Designing a nanobody against a PatA-like N-terminal domain-containing protein

Target, a bacterial PatA-like N-terminal domain-containing protein (possibly one domain of it): MMERNYKYRGDLRSTTLPEMLHTIHRTRVPGVIEARRGEIVKQVWVKDGDVIHAASNDREDSLGAYLERTRRLEPKDLAAAEALRQASHRRLGELLVERGLLSPAAIHEAIREQNEAIVWSLFAWPEGEVTFSLGGELPPGVVRILIPMRQVILHGIRRAPDAKPLVAQLGRRETVFAPSYTVADLIEIALDEVELKLLRLVNGRRNLYELCTQGPLTPAENGKLVYAYHLLQLVRLAAPEDGVIKIKLKTE

Starting nanobody, numbered sequentially along the chain: QVQLVESGGGLVQPGGSLRLSCAASGRTFRDDLMNWVRQPPGKGLEWVSGIIVAPNLTTYADSVEGRFTIIRDNDKKMVYLQMTSLKTEDTAVYYCAKGIPMGGKRRFDYEGQGTQVTVSS

All structures and binding outcomes here are computed, not measured.

1. Problem: Binder F108 makes no lasting contact with the target. What follows from mutating F to L at position 108? Solution: Predicted binding is improved, and this variant becomes the running best. L108 makes no lasting contact either, so the contacts do not explain the gain.

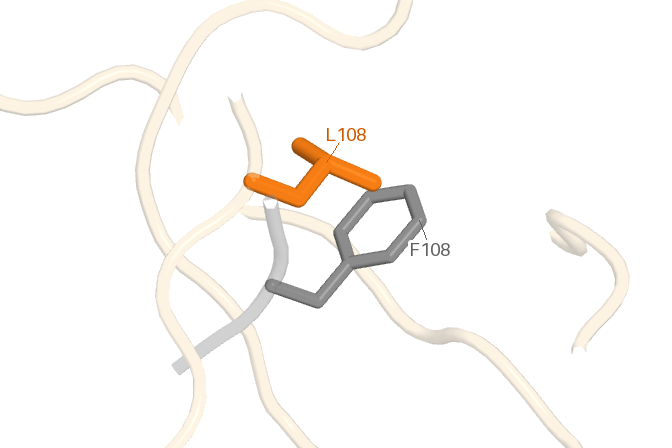
F to L at position 108, with the old side chain gray and the new one orange; target residues, blue in close-ups, are too distant to appear here. Throughout, dashed lines are the polar contacts of just the one model drawn; the description keeps to bonds found in a majority of the models.

2. Problem: Binder P55 rests against target S14, while binder R106 has no regular partner. How do P to A at position 55 and R to L at position 106 fare together? Solution: The pair scores above the running best, and both mutations are kept. In a shifted pose, A55 meets target M20, and L106 lies against target Y6 and L134. Elsewhere, binder R30 gains a salt bridge to target E19, while binder N56 loses its hydrogen bond to target T15. Leucine plausibly suits the nonpolar patch better than charged arginine, but neither mutation is tested alone.

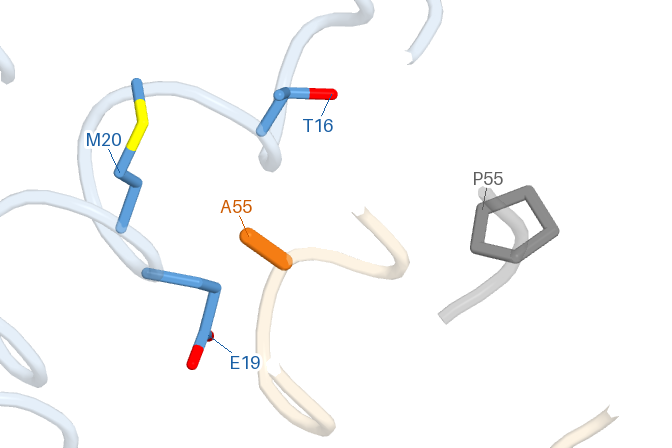
P to A at position 55 near target T16, E19 and M20, with the old binder laid onto the new pose.

3. Problem: Binder N56 grazes target R9, and binder T58 forms a backbone-to-backbone hydrogen bond with that residue. What is the effect of N to G at position 56 with T to I at position 58? Solution: Predicted affinity falls, so the running best stands. G56 only brushes target R9, G10 and T15, and I58 keeps the backbone bond. Nearby contacts rearrange, with binder L57 leaving target R9 and binder A54 trading target E19 for T23. This round alone cannot assign the loss to either mutation.

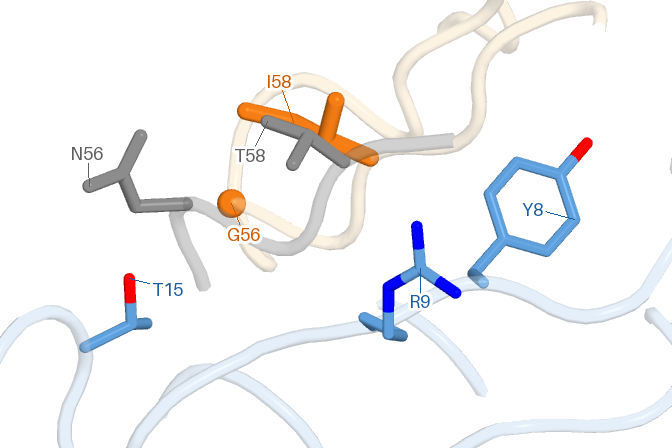
N to G at position 56 and T to I at position 58, with target Y8, R9 and T15.

4. Problem: Binder A55 touches target M20, while binder T59 hydrogen-bonds to the backbone of target K7 and leans on Y8. What happens with A to T at position 55 and T to N at position 59? Solution: The modelled interface deteriorates sharply, and neither mutation is kept. Both new residues retain the old contacts and add others, including hydrogen bonds from the T55 backbone to target T15 and from N59 to target R9. However, the pose moves, and packing is lost between binder D31 and target R26, binder W47 and target Y6, and binder I52 and target T23. These losses may outweigh the local gains.

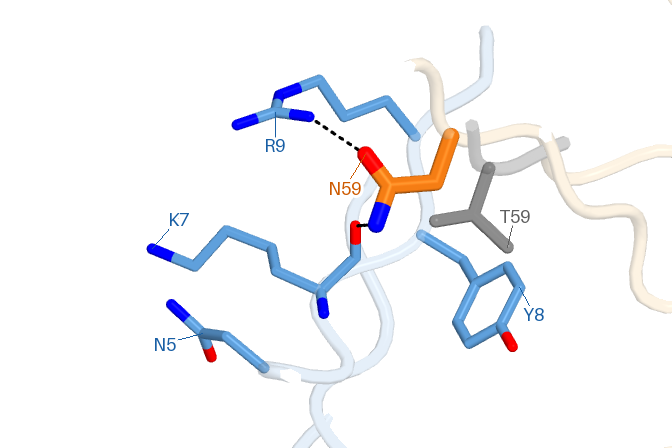
T to N at position 59, with target N5, K7, Y8 and R9.

5. Problem: Binder L57 nestles among target Y8, R9, G10, M20 and V130. How does the complex respond to L to E at position 57? Solution: Predicted binding is greatly reduced, and leucine stays. The variant cannot be placed reliably on the target. A likely reason is the cost of burying a charged carboxylate in a largely nonpolar site.

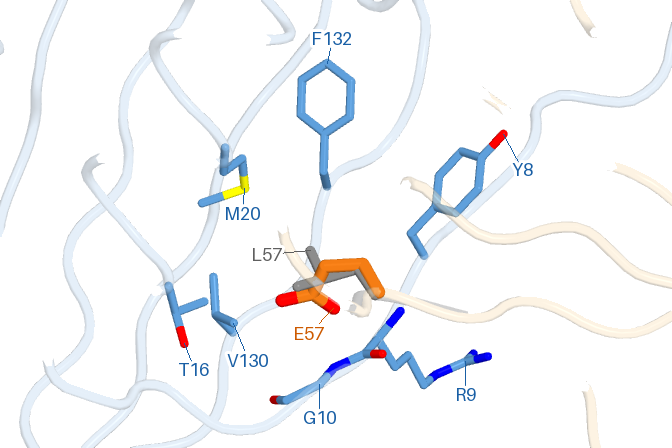
L to E at position 57, overlaid on the earlier pose among target residues including Y8, M20, V130 and F132.

6. Problem: Binder D32 has no stable target contact, and binder P101 sits against target T27 and V29. What comes of D to E at position 32 with P to V at position 101? Solution: Predicted binding is essentially unchanged, so neither is carried forward. The longer E32 reaches target R26 to form a salt bridge, and V101 touches target R28 and V29. An exposed salt bridge may barely repay the cost of displacing water, or the two mutations may offset each other.

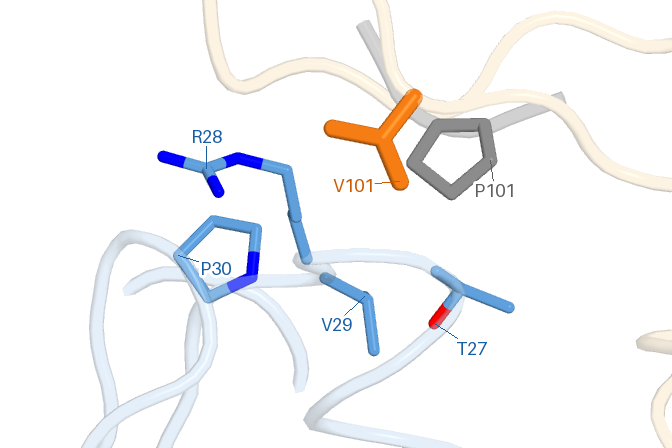
P to V at position 101, with target T27, R28, V29 and P30.

7. Problem: Binder T58 pairs its backbone with that of target R9. What does T to I at position 58 do on its own? Solution: The variant scores below the running best and is set aside. The backbone bond survives, so the contacts leave the drop unexplained, though a small polar side chain may suit this site better. This mutation could account for the loss in round 3 as well.

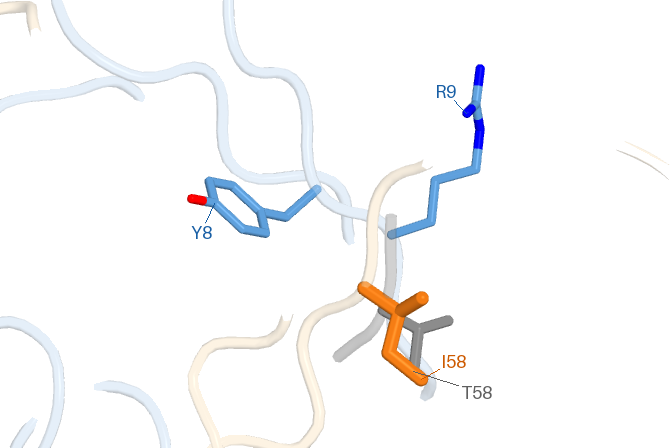
T to I at position 58, beside target Y8 and R9.

8. Problem: In the running best, binder M102 has no persistent target partner. Does M to R at position 102 matter? Solution: Predicted affinity holds about level, and methionine stays. R102 finds no partner either, which probably explains the tolerance. New contacts from binder K105 to target R4 and binder L108 to target M2 bring no clear benefit.

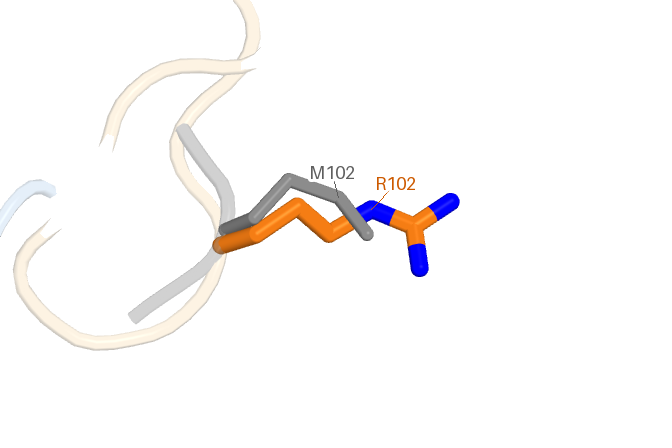
M to R at position 102, with no target residue near enough to draw.

9. Problem: Binder T59 lies against target Y8 and hydrogen-bonds to the target backbone at K7. What results from T to L at position 59? Solution: The mutation is predicted to destabilize the complex severely and is dropped. No dependable binding pose emerges. Leucine is bulkier and lacks a hydroxyl group. Since asparagine keeps the bond in round 4 yet belongs to a much poorer variant, threonine's shape may matter along with its polarity.

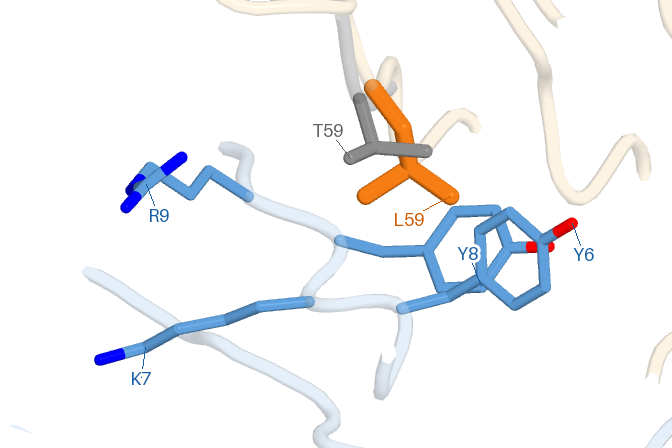
T to L at position 59, overlaid on the earlier pose beside target Y6, K7, Y8 and R9.

10. Problem: Binder G50 lightly touches target Y8, and binder L106 contacts target Y6 and L134. How does G to L at position 50 with L to I at position 106 compare? Solution: Predicted affinity falls steeply, leaving the running best in place. The pose is too uncertain to give contacts. A side chain at position 50 may crowd target Y8, or isoleucine's branching may fit poorly at 106; the two effects cannot be separated.

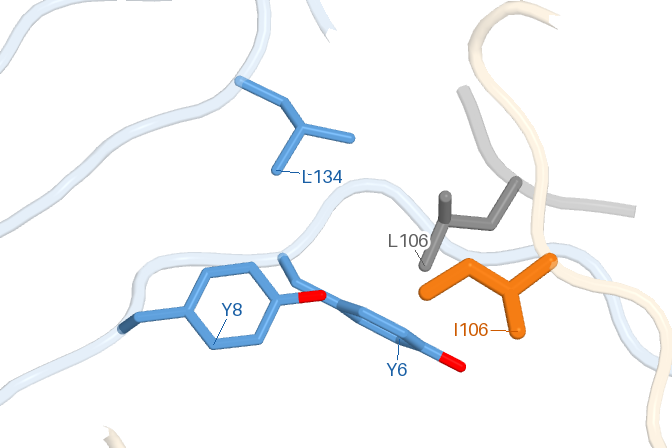
L to I at position 106, with target Y6, Y8 and L134.

11. Problem: Binder I52 fits against target Y8, T23 and F132. What is expected from I to P at position 52? Solution: This variant scores far below the running best and is discarded. It has no trustworthy modelled pose. Proline restricts the backbone and removes an amide hydrogen, so it may distort the strand as well as give up isoleucine's fit against the aromatic rings.

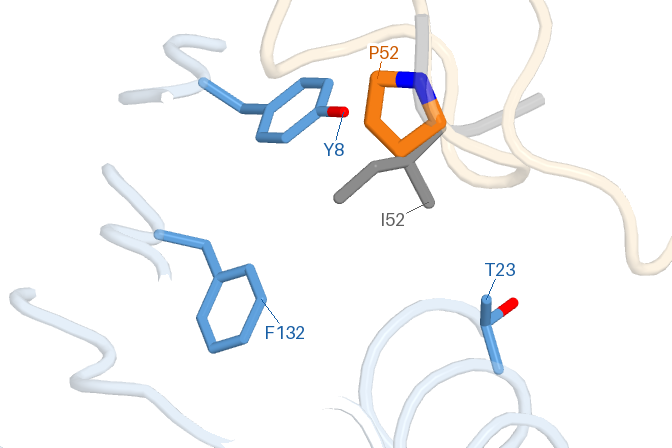
I to P at position 52, overlaid on the earlier pose with target Y8, T23 and F132.

12. Problem: Binder A54 touches target E19, and binder P101 contacts target T27 and V29. Where do A to G at position 54 and P to V at position 101 lead? Solution: The modelled interface improves, and both mutations join the running best. The G54 backbone hydrogen-bonds to target T23, and V101 rests on target V29 and P30. As the pose shifts, binder W47 moves from target Y6 to M2 and N5, and binder A55 gains a contact with target T23 while binder I52 loses one. Glycine may let the loop settle closer, and valine suits its nonpolar neighbours. Valine also appears in the neutral pair of round 6, which hints at a role for glycine without isolating it.

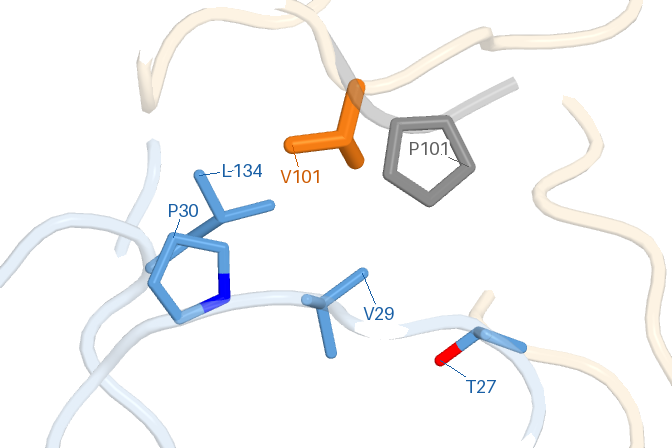
P to V at position 101, with target T27, V29, P30 and L134.

13. Problem: Binder G50 skims target Y8, and binder L57 now lies against target Y8 and F132. What do G to K at position 50 and L to I at position 57 produce? Solution: Predicted binding is heavily reduced, and both are rejected. No reliable pose is found. As in round 10, there may be no room for a large side chain at position 50, although both rounds also swap an interface leucine for isoleucine, which could be responsible instead.

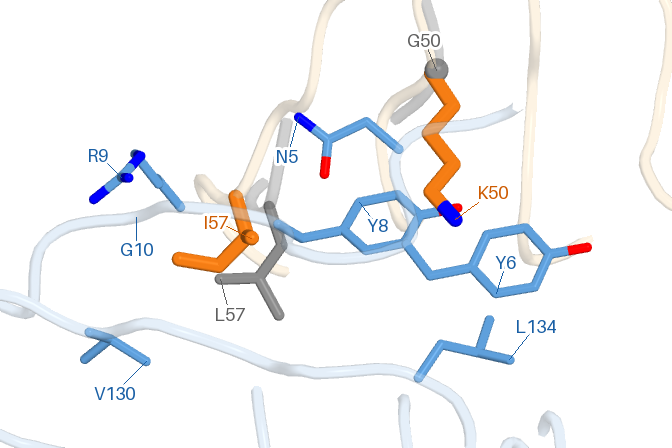
G to K at position 50 and L to I at position 57, overlaid on the earlier pose near target residues including Y6, Y8, R9 and V130.

14. Problem: Neither R107 nor D109 of the binder keeps in contact with the target. What changes with R to L at position 107 and D to S at position 109? Solution: The variant scores about level with the running best and is not adopted. Neither new residue engages the target, a likely reason for the indifference. Binder A55 gains a backbone hydrogen bond to target T23 and binder N56 meets target T15, without evident benefit.

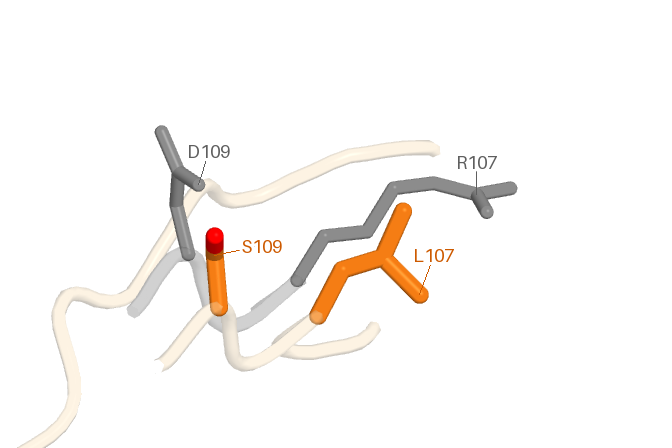
R to L at position 107 and D to S at position 109, with no target residue near enough to draw.

The overall best design comes from round 12 and scores far above the start, with a confidently predicted interface. It carries A to G at position 54, P to A at position 55, P to V at position 101, R to L at position 106 and F to L at position 108.

Its sequence: QVQLVESGGGLVQPGGSLRLSCAASGRTFRDDLMNWVRQPPGKGLEWVSGIIVGANLTTYADSVEGRFTIIRDNDKKMVYLQMTSLKTEDTAVYYCAKGIVMGGKLRLDYEGQGTQVTVSS

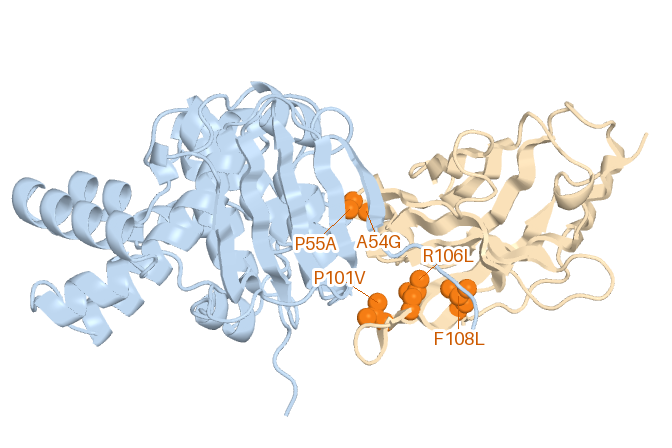
The whole final complex, with the target pale blue, the binder pale orange and the side chains that differ from the start as orange spheres.

The predictions favor a binder that covers the target's nonpolar surfaces with aliphatic side chains: I52 and L57 against target Y8 and F132, L106 against target Y6, and V101 against target V29 and P30. They favor threonine at binder positions 58 and 59, where hydrogen bonds reach the target backbone at R9 and K7. Small residues at binder positions 54 and 55 appear to suit the target helix bearing M20 and T23, although these, like V101 and L106, are tested only in pairs. Binder R30 and D31 supply complementary charges for target E19 and R26, and leucine is preferred to phenylalanine at binder position 108.

In the binder, the predictions argue against a negative charge at 57, proline at 52, larger nonpolar residues at 58 or 59 and, less certainly, bulk in place of G50. The mutations tried at 102, 107 and 109 make little difference, and an added salt bridge or hydrogen bond does not guarantee higher predicted affinity.